# A nanobody against a winged helix-turn-helix protein

The target is a winged helix-turn-helix domain-containing protein from Eubacteriales.

Target sequence, possibly one domain of the protein: MRLVAFRKRLSLVYIKEVLVSFTSTELKILRLLLQYPQKIFSKQNLYESIWNKTYAYDDDTINTHISHIRKKIKAITNEDYIQTIWGIGYKIK

Starting nanobody, numbered sequentially along the chain: EVQLVESGGGVVQPGGSLRLSCVASRIGIRLLLLAWYRQTPGNQRDWLATIGFLGSTTYADSVKGRFTVSRDNAKNTVYLQMNSLRPEDTALYYCRDIFFDYWGQGTLVTVSS

In silico complex, binder last:
Amino acid sequence: MRLVAFRKRLSLVYIKEVLVSFTSTELKILRLLLQYPQKIFSKQNLYESIWNKTYAYDDDTINTHISHIRKKIKAITNEDYIQTIWGIGYKIK
Amino acid sequence: EVQLVESGGGVVQPGGSLRLSCVASRIGIRLLLLAWYRQTPGNQRDWLATIGFLGSTTYADSVKGRFTVSRDNAKNTVYLQMNSLRPEDTALYYCRDIFFDYWGQGTLVTVSS
Repeated sequence: MRLVAFRKRLSLVYIKEVLVSFTSTELKILRLLLQYPQKIFSKQNLYESIWNKTYAYDDDTINTHISHIRKKIKAITNEDYIQTIWGIGYKIK
Repeated sequence: EVQLVESGGGVVQPGGSLRLSCVASRIGIRLLLLAWYRQTPGNQRDWLATIGFLGSTTYADSVKGRFTVSRDNAKNTVYLQMNSLRPEDTALYYCRDIFFDYWGQGTLVTVSS
């Protein structure tokens, strides 16, 4: 099943008695991190991989998406899957 | 793409036990957020339990104390141990990977009196 085809189903399913949904962008970020669990992805790497556009360095779009992902995962599992490598980027723990 | 296959369903009498398996392919199961759901005809899929990649588990109140989720990373498998089964536990049981929103085909559990 393709990720896009199930976005609505994800948004309507209760997990741990809490309605949780991940946006298409959030899932793209998670997929990338999970496929390369040892790689540290810079904000530029993530941005350009997700949107195929030149990254504007004053854009904090990636940080915002990571923050939302962390909150949602914590609500489900009380775990933090994403490690911040301060000044460099993000990786899966 | 992640592929999930459930097995272990069957027919059991009230009070009995079953262990369901969910085998993952193409990604290590330790990297997934896996959950068990069940569905009866004409109803939506109900969440039962989740296991995180650090091994934390959470359960719906309806199954807490009776169902246990565990993981065997070497076999790339998550289990649902179901004890003290009741007729209302009769359903099609699914495992789901939350991150990629991939579902298995389901395994049928029938608890008949």

All structures and outcomes here are computed by a prediction model rather than measured, and real binding may differ.

## CDR2 and the target loop around E79

The first step is L54K, in the nanobody's CDR2, and predicted binding is weaker than for the starting design, which remains the reference. The leucine rests against the target's E79 and hydrogen-bonds to it through the backbone. Lysine might seem a natural partner for a glutamate, but the model finds no convincing placement for the variant. Nonpolar contact may matter more here than an opposite charge.

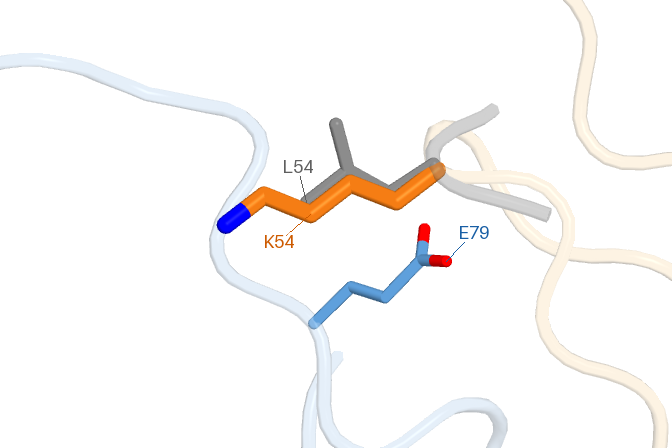
L54K, overlaid on the earlier pose beside E79, with the old side chain in gray, the new one in orange and target residues in blue. Dashes in these pictures mark polar contacts in a single prediction; the description keeps to bonds found in a majority of the models.

Next door, F53V also underperforms in silico and is set aside. The phenylalanine ring lies against the target's Y81 and K93, while its backbone forms hydrogen bonds with E79 and Y81. With valine, the binding mode becomes uncertain. Lost ring contact could be responsible, as could a side chain that branches close to a hydrogen-bonded backbone.

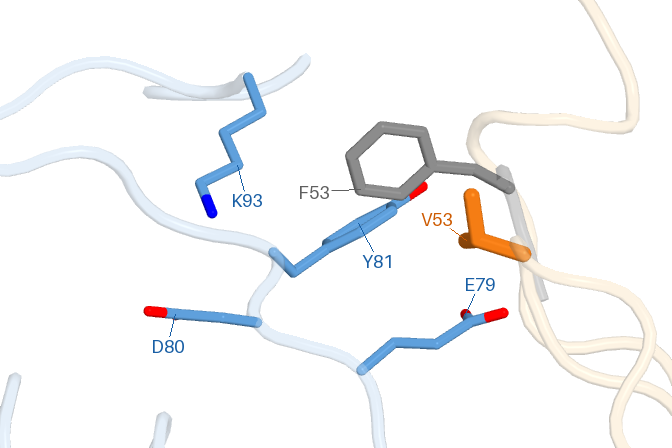
Close-up of F53V with target residues E79, D80, Y81 and K93.

With L54Y, predicted affinity increases sharply, and this variant becomes the reference. Tyrosine keeps leucine's backbone hydrogen bond and packing with E79, and it also reaches the target's Y81. Over in CDR3, the nanobody's F99 gains a backbone hydrogen bond to the target's R31. A broad aromatic ring probably covers this loop better than leucine does, and may help seat the rest of the interface.

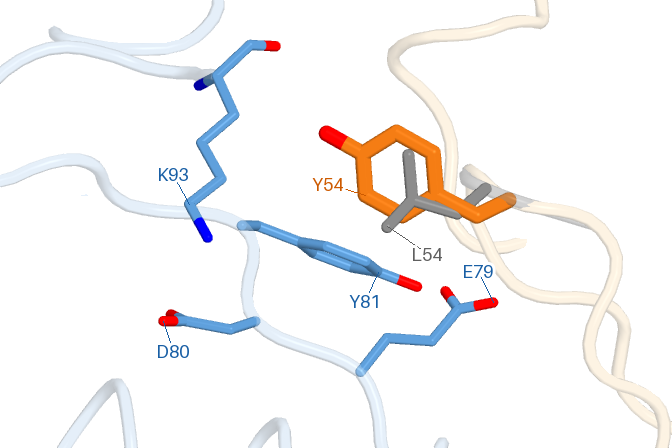
Close-up of L54Y with target residues E79, D80, Y81 and K93.

Y54N comes out far behind in the prediction, so tyrosine stays. The ring's contacts with E79 and Y81 give way to a complex that cannot be modelled with confidence. Asparagine is a capable hydrogen bonder but offers little nonpolar surface. Taken with the lysine result, this suggests that position 54 needs hydrophobic bulk.

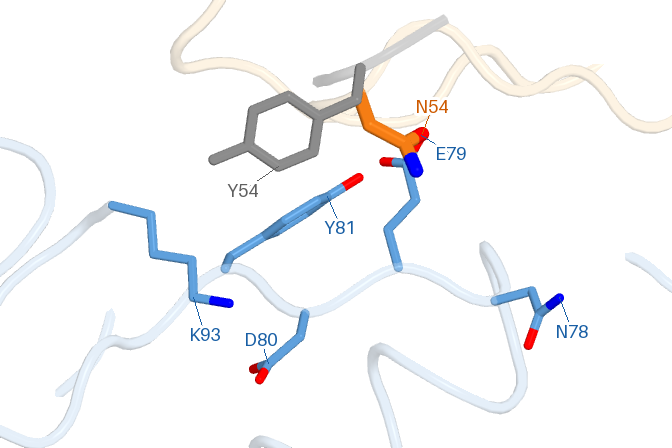
Y54N overlaid on the earlier pose, with target residues N78, E79, D80, Y81 and K93.

Predicted affinity decreases with G55T, and the reference is unchanged. The glycine makes a backbone hydrogen bond to the target's E79, whereas threonine only grazes that residue. Its neighbours suffer too: the nanobody's Y54 loses contact with Y81, and S56 loses a hydrogen bond to E79. A new contact between F100 in CDR3 and the target's Q35 does not make up the difference. Glycine likely permits a turn geometry that threonine resists.

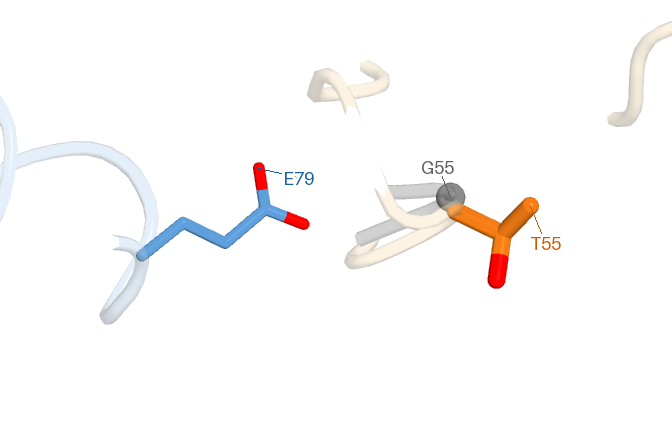
Close-up of G55T with target residue E79.

F53G leaves predicted binding essentially unchanged and is not carried forward. In the current reference, the ring touches the target's L34 and Y81. Glycine gives up that packing but keeps the backbone hydrogen bonds to E79 and Y81. In CDR1, the nanobody's L32 now meets L34 and Y81, while its L31 leaves the target's L34 and P37. S56 also trades its hydrogen bond to the backbone of the target's T77 for another to the same residue.

The ring thus seems dispensable here, perhaps because L32 covers for it. Valine's earlier setback may reflect its branched shape, although that swap was made before Y54 was present.

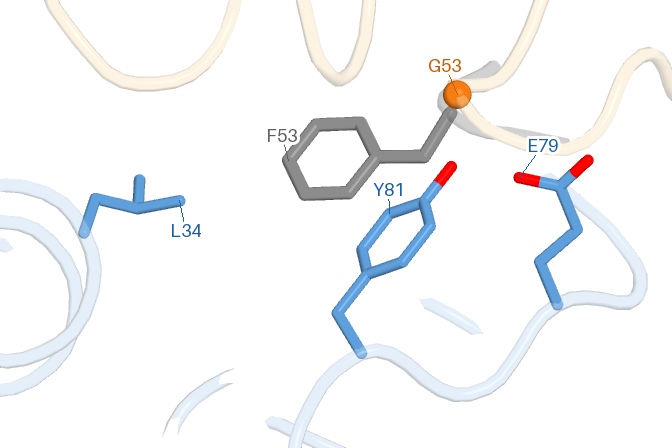
Close-up of F53G with target residues L34, E79 and Y81.

## CDR3 and the target's helices

The swap F100T, in CDR3, makes predicted binding much weaker and is dropped. The phenylalanine sits against R31 and L34 on a target helix, where a flat ring can cover both a leucine and the nonpolar stem of an arginine. No reliable pose emerges for the threonine variant, whose side chain is probably too short and polar to do the same.

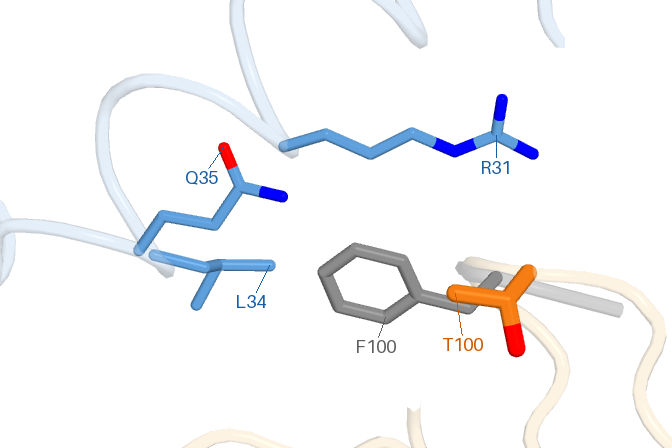
F100T overlaid on the earlier pose, with target residues R31, L34 and Q35.

F99T likewise underperforms in silico by a wide margin, leaving the reference as it is. The nanobody's F99 nestles among the target's F22, L30, L34, I73 and Y81, with a backbone hydrogen bond to R31. This hydrophobic pocket looks like the main anchoring site. Threonine would leave much of it empty and bring a hydroxyl into oily surroundings, which may be why the model cannot settle on a complex.

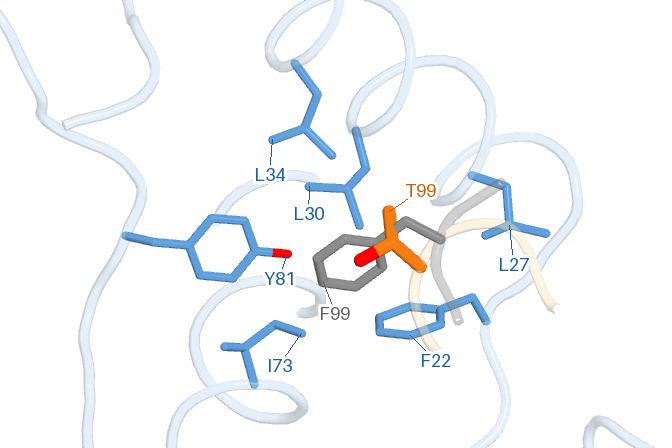
Close-up of F99T with target residues F22, L27, L30, L34, I73 and Y81.

For I98G, predicted affinity decreases steeply, and isoleucine is retained. Although I98 touches the target's F22 in the starting design, it has no consistent partner in the current reference. Even so, the glycine variant has no well-defined placement. The contacts do not explain this; one possibility is that glycine loosens the loop that presents F99 and F100.

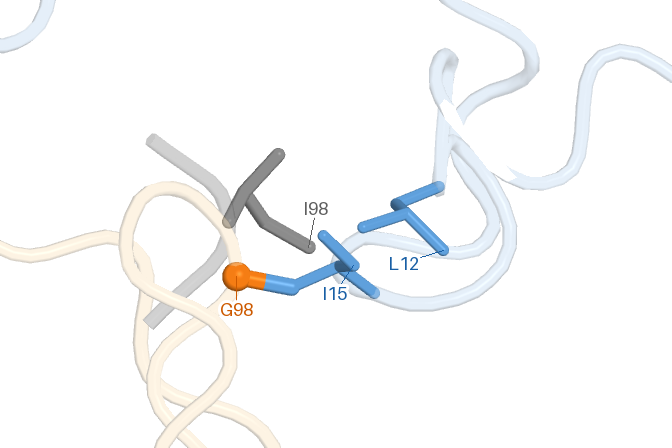
Close-up of I98G with target residues L12 and I15.

## CDR1 and the surface around Y81

L32Y, in CDR1, comes out ahead in the prediction and takes over as the reference, with Y54 still in place. The leucine has no lasting contact with the target. Tyrosine packs against the target's L34, Y81 and I92 and forms a hydrogen bond to the backbone of K93. Its ring suits this hydrophobic patch, and its polar tip can reach a backbone partner.

The pose also shifts. The nanobody's F100 picks up the target's Q35, its L31 releases L34 and P37, and its F53 releases L34. The benefit may therefore come from the new seating as well as from the ring itself.

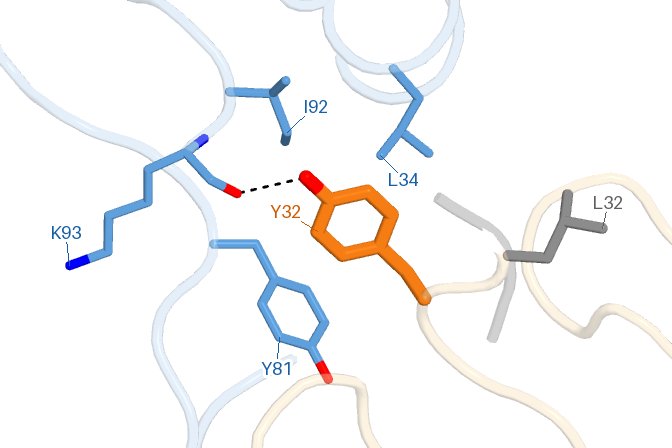
Close-up of L32Y with target residues L34, Y81, I92 and K93.

At the end of CDR1, A35P gives weaker predicted binding and is not kept. Neither alanine nor proline makes steady contact with the target, yet the nanobody changes position. The effect is presumably indirect: proline restricts the backbone and lacks an amide hydrogen, so it could disturb the structure supporting the binding loops.

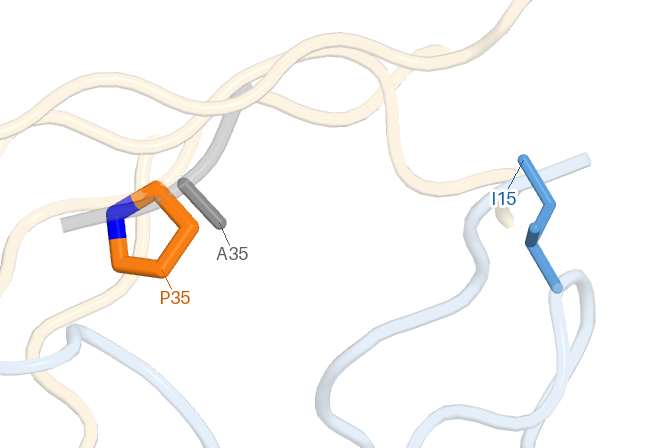
Close-up of A35P with target residue I15.

## The contact zone along E79 and Y81

Back in CDR2, Y54F is level with the reference in the prediction, and tyrosine remains. Phenylalanine preserves the backbone hydrogen bond to the target's E79 and the packing against E79 and Y81, and it also touches K93. The tyrosine hydroxyl evidently adds little, which points to the aromatic ring as the source of the earlier gain over leucine.

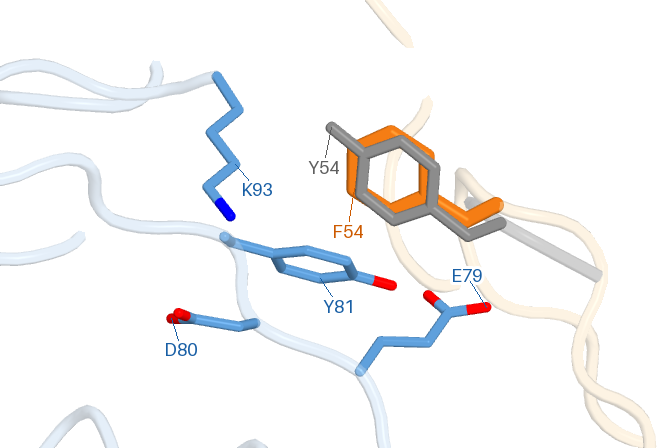
Close-up of Y54F with target residues E79, D80, Y81 and K93.

G52Y, also in CDR2, falls far behind in silico and is discarded. The glycine just brushes the target's E79 and Y81, and with tyrosine the model offers no dependable arrangement of the two proteins. Light contact need not mean spare room. A ring here could push away the neighbouring backbone that hydrogen-bonds to the target loop.

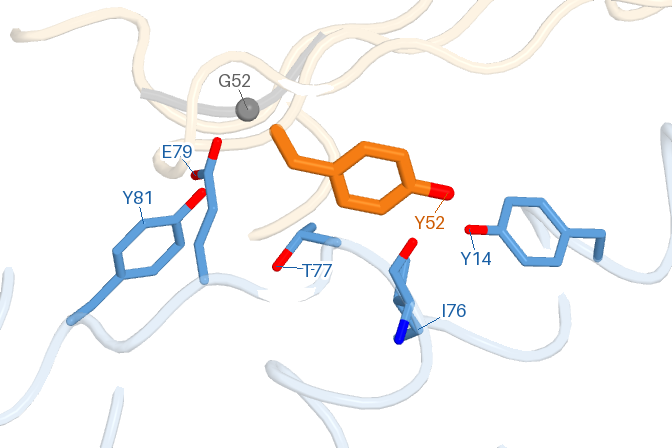
G52Y overlaid on the earlier pose, with target residues Y14, I76, T77, E79 and Y81.

In CDR1, Y32W makes no appreciable difference to predicted affinity, so the reference keeps Y32. Tryptophan covers the same target residues, L34, Y81 and I92, but lacks the hydrogen bond to the K93 backbone. Either that bond is worth little or the larger ring makes up for it. Aromatic packing is what the two residues share.

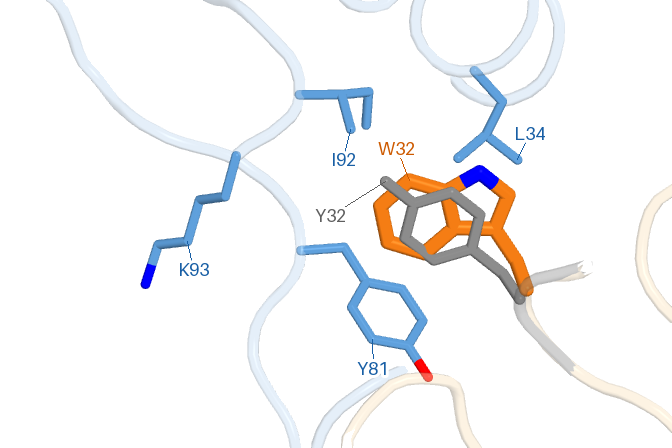
Close-up of Y32W with target residues L34, Y81, I92 and K93.

With G52F, predicted binding is far weaker, and the glycine stays. Its glancing contact with the target's E79 and Y81 is again replaced by an unresolved binding mode. Since phenylalanine and tyrosine both fare badly, the hydroxyl is unlikely to be the problem. Bulk, or the loss of glycine's backbone freedom, fits both results.

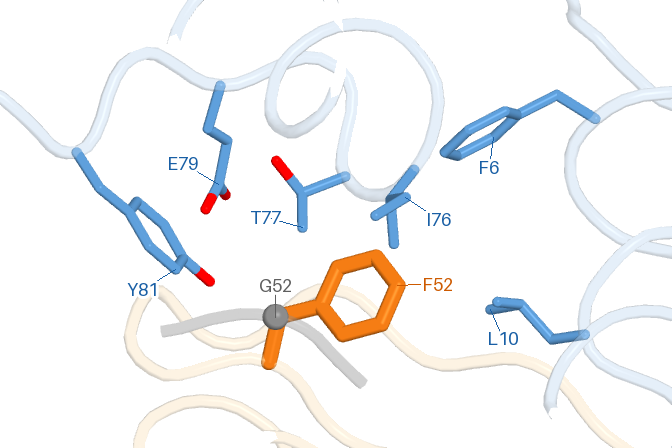
Close-up of G52F with target residues F6, L10, I76, T77, E79 and Y81.

## The pocket lined by F22 and I73

The CDR3 swap F99L underperforms the reference in silico and is not adopted. Leucine retains the backbone hydrogen bond to the target's R31 and still meets L30, L34 and Y81, but it no longer reaches F22 or I73. The nanobody's S56 gains a hydrogen bond to the target's T77, without offsetting the loss. Leucine costs less than threonine did in an earlier reference, suggesting that hydrophobicity helps but that filling the pocket takes phenylalanine's reach.

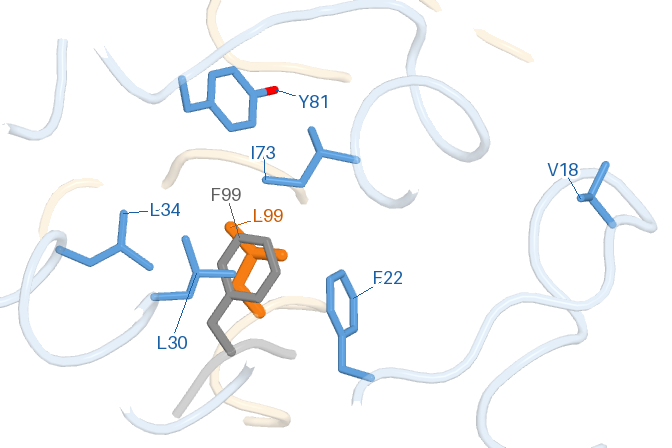
Close-up of F99L with target residues V18, F22, L30, L34, I73 and Y81.

## What the target wants from a binder

The best design overall carries L54Y and L32Y. It comes out far ahead of the starting nanobody in the prediction, with an interface modelled at moderate confidence.

Final sequence: EVQLVESGGGVVQPGGSLRLSCVASRIGIRLYLLAWYRQTPGNQRDWLATIGFYGSTTYADSVKGRFTVSRDNAKNTVYLQMNSLRPEDTALYYCRDIFFDYWGQGTLVTVSS

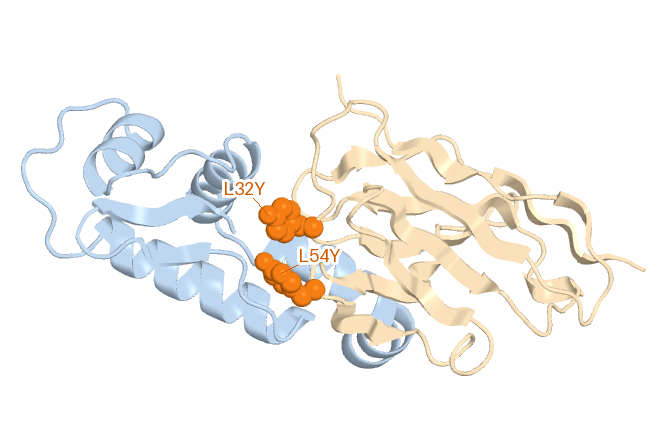
The whole final complex, with the target in pale blue, the nanobody in pale orange and the side chains that differ from the start as orange spheres.

The predictions favor aromatic side chains on the target's hydrophobic surface. Phenylalanine is preferred at nanobody position 99, in the pocket of F22, L30, L34, I73 and Y81, and at position 100, against R31, L34 and Q35. Tyrosine or tryptophan suits position 32, over L34, Y81 and I92, while tyrosine or phenylalanine suits position 54, beside E79 and Y81.

They also favor a CDR2 whose backbone, from position 53 to 56, can hydrogen-bond to the target loop around E79. That means keeping glycine at 52 and 55, whereas the ring at 53 appears optional. I98, which meets the target's V18 in the final model, is worth keeping too. The nanobody's L33, W47 and D101 touch the target's helices, but their importance is untested.

The swaps to avoid, by these predictions, are lysine or asparagine at 54, smaller side chains at 98 to 100, rings at 52, valine at 53, threonine at 55 and proline at 35.